The binder covered a surface of a thioredoxin family protein from Bacteroidota that takes in the cysteine motif, the helix that follows it, a second short helical stretch and the neighbouring loops. All structures were computed, and so was every verdict on whether binding grew, shrank or held steady; nothing was measured.

Target: MVAASSSLVLVDFGSRYCGACKKLIPVLDSLKANSAFTPKVISIEVYDNTNLAKELKVNVLPTLVLYKDGKEVWKKQGFSSTAQVIAQTELAKNGLAANNK

Starting binder, a 92-residue minibinder: SDEVELSEEEEERIAAMPPENKEYVDEIQRILRRASRSESLSRVEELREEHLDLAEKIAKKADEIDDNDLVLIVSIGFQAHLKIEEYIKERQ

Modelled complex:
């Protein structure tokens, strides 16, 4: 299968009902403000997107997923740090990203 | 099932929670069990609203809840919401 040009997307699965998700906001804001951070950042309200959340098996809030060329290359359930997301993004650019458990 | 399925690890964490945090989990499961037993679409829709009210209550108290407990409680809440949405769909 011939892939399109590489793209990186960081998806935040969260909710307005999720106080823990509030604590992730400064992390996402830091990433968006970092001019060296190249992935697009998308936040999804899972209470408004229940079919998508079920299809993707999003059971823990918050959950961050990094996609490269539309494929999951890293997933973190619960809290993440700015440094962790940056590190995983750099690994994904080099083809080495792995899910953190 | 009429409850959110919990792993052995999750059950152990809930058992270790302060009573008030454990009560949020119990309330979520109680609402879900009632929704599973109701044959009426309108009754399940009322229980969905009760669930959302509980989720907002928990969100208002988030700063008073241990971070690890909070992640588990809100995650169980979302899983319960998914089941309630399924029950509504089944009764339409």
């Amino acid at each position: 299968m011939v892939a399109a040009s590489s793209s990186l997307v960081l998806v935040d699965f969260g909710s307005r009902y999720c106080g823990a998700c509030k604590k992730l906001i400064p992390v996402l804001d830091s990433l968006k403000a970092n001019s060296a951070f190249t992935p697009k950042v998308i936040s999804i309200e899972v209470y408004d997107n229940t079919n998508l959340a079920k299809e993707l098996k999003v059971n823990v809030l918050p959950t961050l997923v990094l996609y490269k060329d539309g494929k999951e290359v890293w997933k973190k359930q619960g809290f993440s740090s700015t440094a962790q997301v940056i590190a995983q993004t750099e690994l994904a650019k080099n083809g080495l990203a792995a899910n953190n458990k | 099932s009429d409850e959110v399925e919990l792993s052995e690890e999750e059950e152990e964490r809930i058992a270790a929670m302060p009573p008030e945090n454990k009560e949020y989990v119990d309330e979520i499961q109680r609402i879900l069990r009632r929704a599973s037993r109701s044959e009426s679409l309108s009754r399940v829709e009322e229980l969905r609203e009760e669930h959302l009210d509980l989720a907002e209550k928990i969100a208002k108290k988030a700063d008073e809840i241990d971070d690890n407990d909070l992640v588990l409680i809100v995650s169980i809440g979302f899983q319960a919401h998914l089941k309630i949405e399924e029950y509504i769909k089944e009764r339409q």

The binder's third and fourth helices faced the target. Each mutant was made from the best design so far, the parent sequence, and compared with it.

## Mutant 1: L52R

Binder L52, in helix 3, lay against target Y17 and Y47. With L52R, the modelled interface deteriorated sharply. The arginine touched and hydrogen-bonded to Y17 but lost Y47, suggesting that a nonpolar side chain bridging both rings was worth more than the new bond.

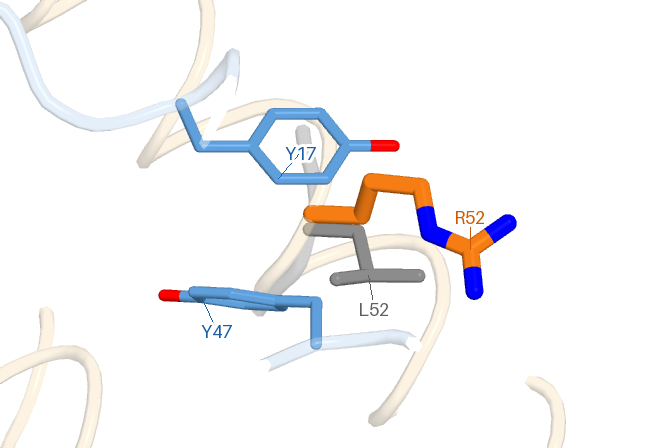
L52R beside target Y17 and Y47, with the old side chain gray, the new one orange and target residues blue. These views use one predicted model apiece and draw its polar contacts as dashes; the text counts only contacts that most of the models share.

## Mutant 2: L70F and F78W

Both changes enlarged helix 4 residues: L70 covered target G19 and A20, and F78 sat among target V46, Y47, A53 and L61. The modelled interface deteriorated greatly. W78 added target T50, N59 and a hydrogen bond to the V58 backbone, and F70 traded A20 for C18. However, binder A62 lost target G19, and binder D67 and V71 lost target F79. The combined bulk may have unseated that end of the binder.

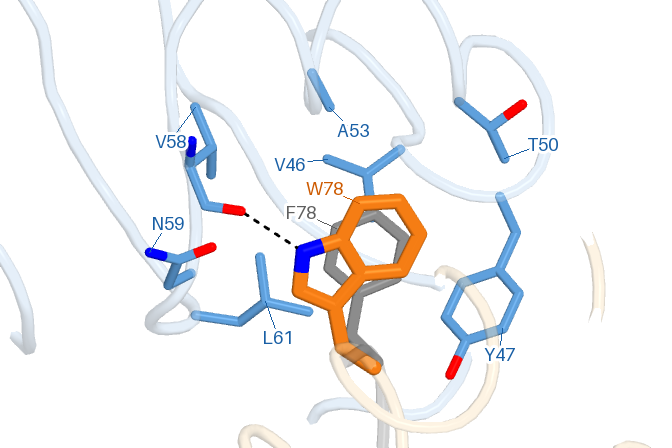
F78W among target V46, Y47, T50, A53, V58, N59 and L61.

## Mutant 3: E56L

E56, in binder helix 3, rested on target Y17. Leucine here made the modelled interface deteriorate badly. It still touched Y17, and the only loss was between binder S75 and target V60, so the contacts hardly explain the drop.

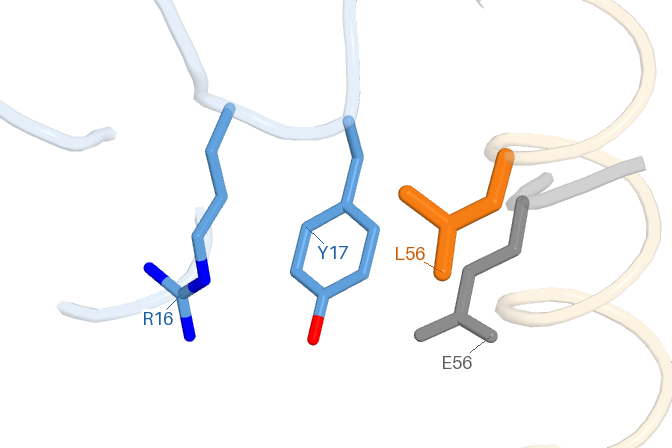
E56L near target R16 and Y17.

## Mutant 4: E56L and L82R

The same change beside target Y17 was paired with one at binder L82, which leaned on target T50 and K54. A large deterioration followed, and the binder could not be placed reliably. Arginine near K54 may be repelled, but E56L had been costly by itself.

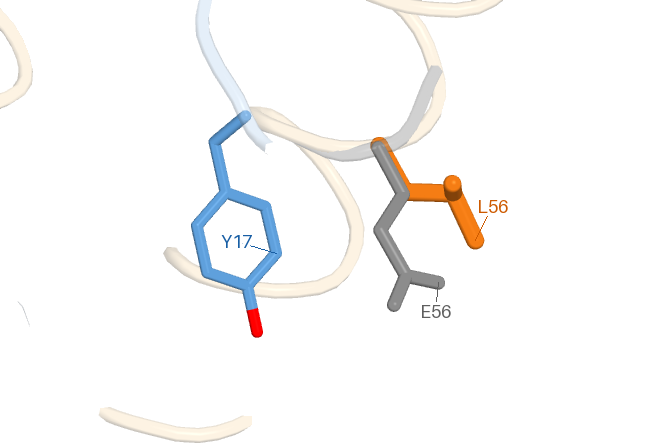
E56L beside target Y17, overlaid on the parent's pose.

## Mutant 5: E56Y and L82N

Here tyrosine replaced the glutamate on target Y17, and asparagine the leucine on target T50 and K54. The modelled interface deteriorated steeply, with no dependable binding mode. Lost nonpolar surface at binder position 82 could have contributed, though the changes cannot be separated.

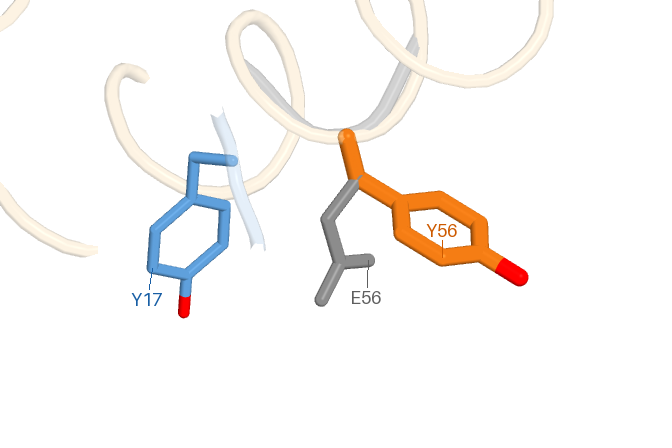
E56Y beside target Y17, superimposed on the parent's pose.

## Mutant 6: D63F and L70I

Binder D63, at the end of helix 3, had no lasting target contact, while L70 covered target G19 and A20. The pair caused a severe deterioration of the modelled interface. F63 reached target K22 and K23, and the binder's I65 backbone bonded to K23, but I70 kept only A20. Losing an acid near two lysines, or the leucine's fit, could each be responsible.

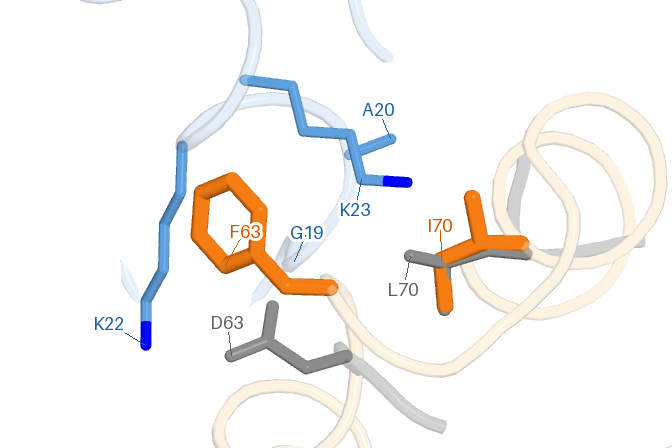
L70I and D63F with target G19, A20, K22 and K23.

## Mutant 7: G77Y

G77, in binder helix 4, only grazed target Y47. With tyrosine, the modelled interface deteriorated drastically and no convincing complex emerged. There was probably too little room for a ring.

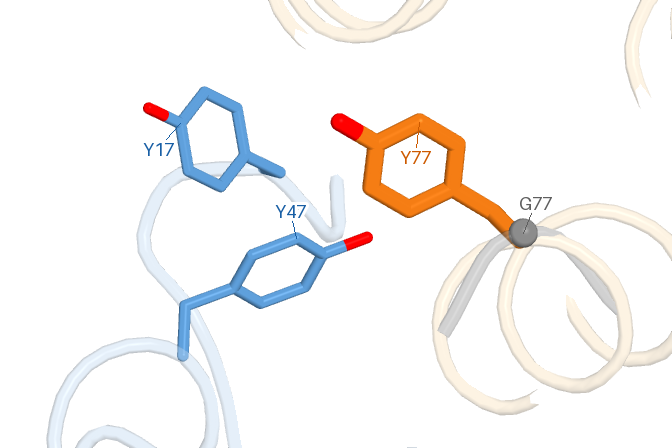
G77Y with target Y17 and Y47, overlaid on the parent's pose.

## Mutant 8: L52W and G77Y

This mutant combined G77Y, next to target Y47, with tryptophan at binder L52, which touched target Y17 and Y47. Again the deterioration was large and the placement uncertain. Since G77Y alone did as much, little can be said about the tryptophan.

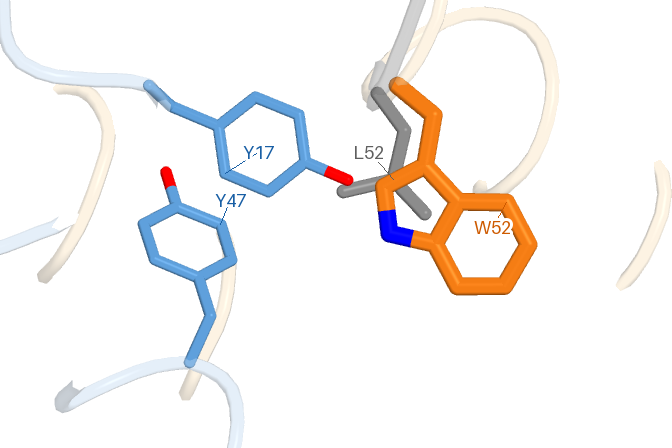
L52W with target Y17 and Y47, set on the parent's pose.

## Mutant 9: F78L

This change shrank the binder residue nestled among target V46, Y47, A53 and L61. The modelled interface deteriorated heavily. Leucine lost A53 and picked up target N59. Binder S75 switched its hydrogen bond from the target's L61 backbone to that of N59, and binder Q79 lost its own bond there. Leucine apparently underfilled the pocket, disturbing its neighbours.

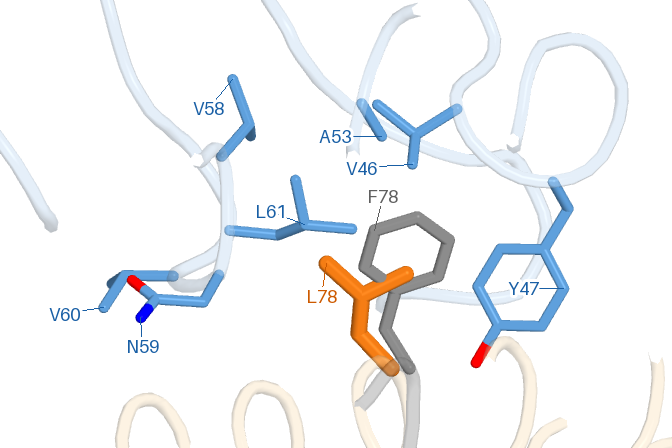
F78L among target V46, Y47, A53, V58, N59, V60 and L61.

## Mutant 10: Y24W and G77A

Y24, in binder helix 2, made no consistent target contact, and G77 skimmed target Y47. The modelled interface improved, and both changes entered the parent sequence. W24 still had no steady contact and A77 still only brushed Y47, so the contacts offer no explanation. Alanine may have steadied helix 4, or tryptophan the binder's fold; neither was tested alone.

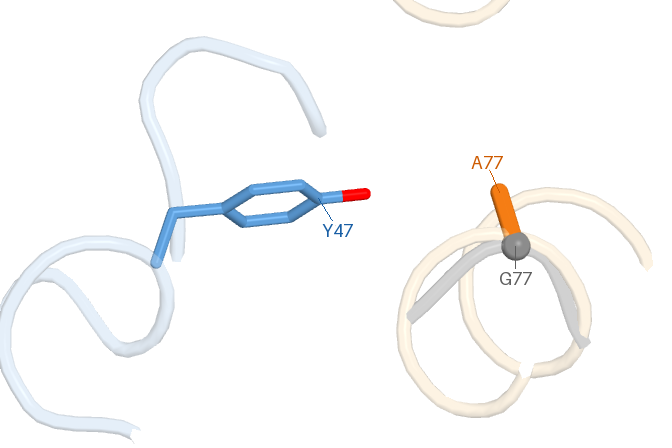
G77A next to target Y47.

## Mutant 11: E56L

In the new parent sequence, binder E56 scarcely reached target Y17. On changing it to leucine, the modelled interface deteriorated dramatically, leaving no trustworthy arrangement. The glutamate may matter through its charge or solvent exposure more than through direct contact.

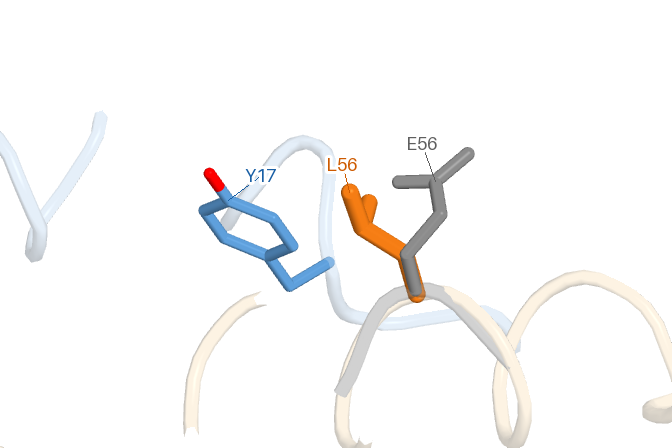
E56L near target Y17, superimposed on the parent's pose.

## Mutant 12: F78L

Binder F78 still occupied the pocket of target V46, Y47, A53 and L61 when leucine was retried. The deterioration was again large, this time without a reliable docked position, consistent with the pocket needing the full ring.

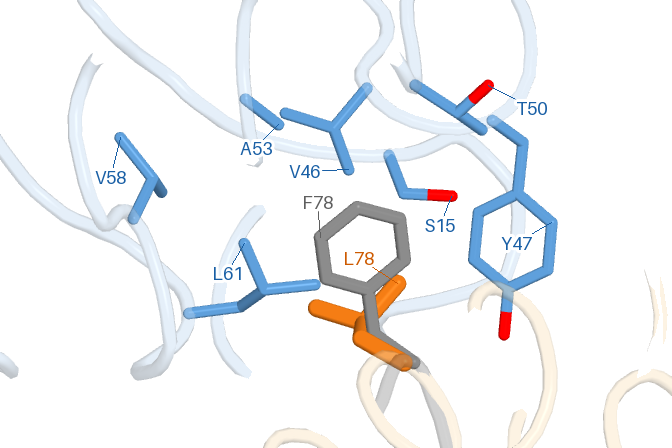
F78L with target S15, V46, Y47, T50, A53, V58 and L61, overlaid on the parent's pose.

## Mutant 13: H81L

H81, in binder helix 4, lay against target Y47. Leucine brought a major deterioration of the modelled interface. Yet it kept Y47, binder E85 gained a hydrogen bond to target T50, and binder D67 packed against target K23. The contacts do not account for the loss; perhaps a flat, polar ring suits Y47 better.

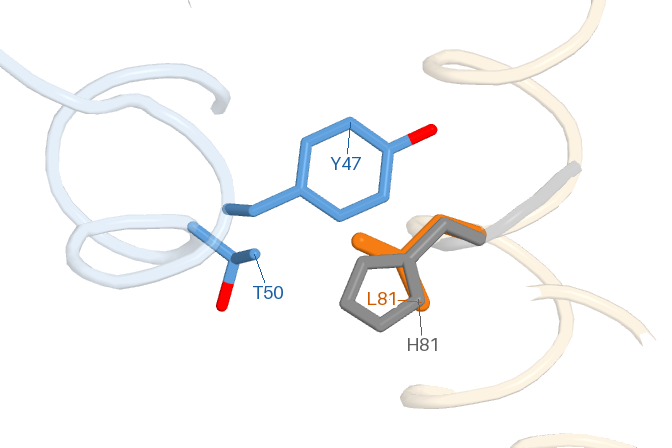
H81L with target Y47 and T50.

## Mutant 14: S75T and H81Y

Binder S75 touched target V60 and hydrogen-bonded to the L61 backbone, while H81 met target Y47. The modelled interface deteriorated, though less severely than with H81L. T75 kept both interactions, and Y81 added target T50 to Y47. Either larger side chain might have fitted less comfortably, but no lost contact shows it.

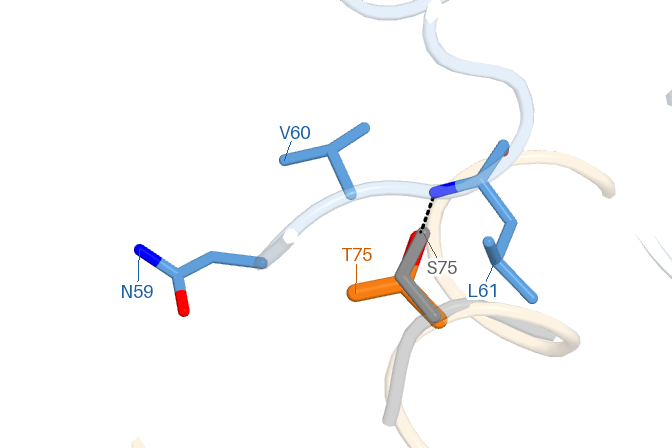
S75T against target N59, V60 and L61.

## Mutant 15: V74D

V74, in binder helix 4, sat against target C18. With aspartate the modelled interface improved, and the change joined the parent sequence. D74 kept C18 and hydrogen-bonded to the backbone of target G19 and A20. These residues begin a helix, where free amide groups and a partial positive charge favor a carboxylate, so the aspartate probably acted as a cap. Binder A59 lost target Y17, but L70 reached target K23, and the backbones of binder A62 and A77 bonded to target K23 and Y47, respectively.

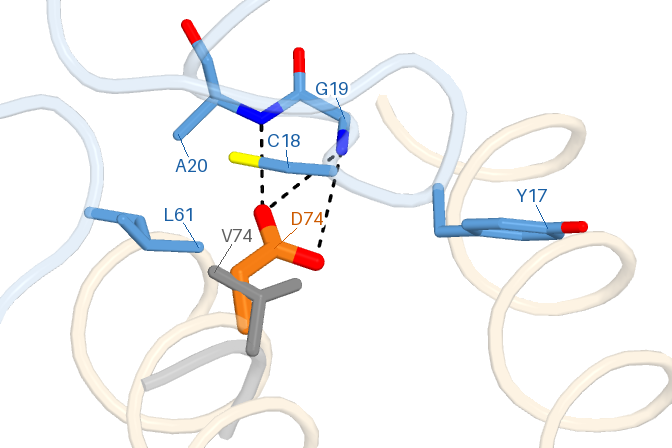
V74D with target Y17, C18, G19, A20 and L61.

## Mutant 16: D74T and S75H

Binder D74 bonded to the target's G19 and A20 backbone, and S75 to that of L61. Changing both made the modelled interface deteriorate sharply. T74 retained only target C18, while H75 left target V60 and L61 for the N59 backbone. Losing both sets of hydrogen bonds probably outweighed small gains elsewhere.

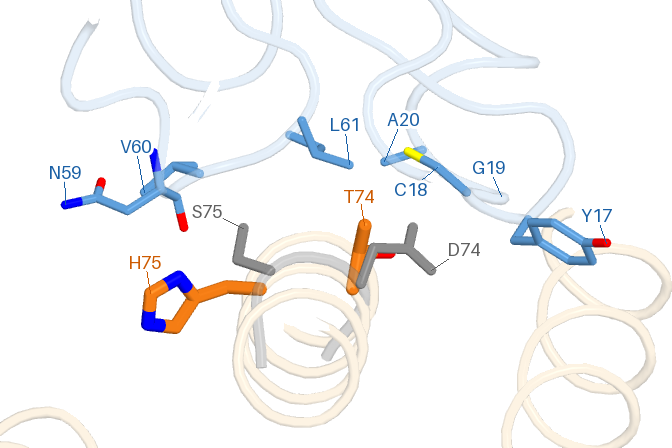
D74T and S75H with target Y17, C18, G19, A20, N59, V60 and L61.

## Mutant 17: A62E

A62, in binder helix 3, touched target G19 and bonded through its backbone to target K23. Glutamate left the modelled interface essentially unchanged and was not kept. It preserved those contacts, packed on K23 and formed a salt bridge with target K22, while binder E56 and A59 regained target Y17. An exposed salt bridge may only just repay the cost of shedding water.

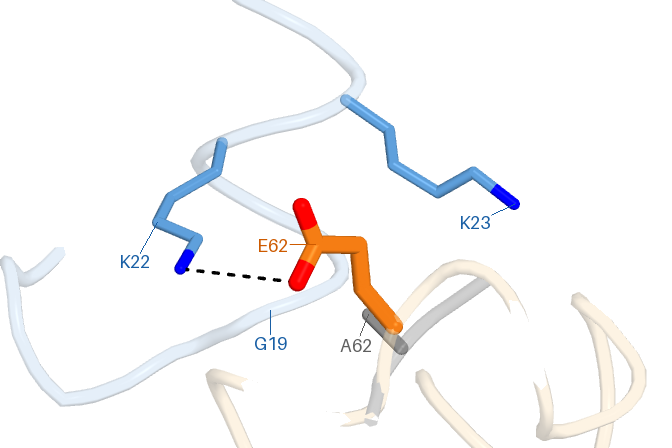
E62 from the A62E change, with target G19, K22 and K23.

## Mutant 18: D74Y and S75A

These changes replaced binder D74, on target C18, G19 and A20, and binder S75, on target V60 and L61. The modelled interface deteriorated greatly, and no credible pose was found. Both backbone-binding groups were gone, and the tyrosine may also have been too large.

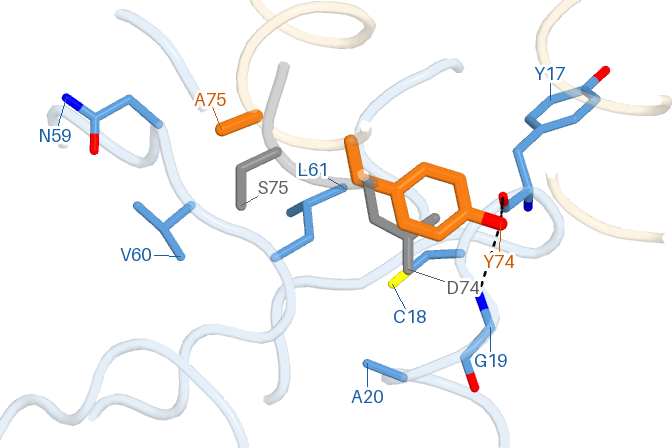
D74Y and S75A with target Y17 to A20 and N59 to L61, overlaid on the parent's pose.

## What the target wants

The best design was mutant 15, carrying Y24W, V74D and G77A. Its modelled interface was confidently placed and much improved over the start.

Final binder: SDEVELSEEEEERIAAMPPENKEWVDEIQRILRRASRSESLSRVEELREEHLDLAEKIAKKADEIDDNDLVLIDSIAFQAHLKIEEYIKERQ

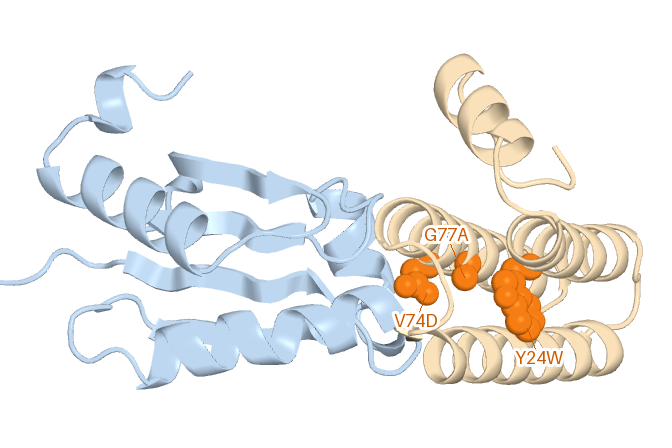
The final complex, with the target pale blue, the binder pale orange and side chains differing from the start as orange spheres.

The predictions favor an interface carried by binder helix 4: aspartate at 74 for the target's G19 and A20 backbone, phenylalanine at 78 in the pocket of target V46, Y47, A53 and L61, and histidine at 81 with a small residue at 77 beside target Y47. In helix 3, they favor leucine at 52 across the two target tyrosines and, for unclear reasons, glutamate at 56.

Binder S75, L70 and L82 also look worth keeping, though they were changed only in pairs. The salt bridges from binder D67 and E86 to target K23 and K54 were never tested directly.

The predictions argue against bulk at binder position 77, arginine at 52, and leucine at 56, 78 or 81. Extra contacts alone did not reliably raise predicted binding; the clearest gain came from matching a short acidic side chain to the target's exposed backbone.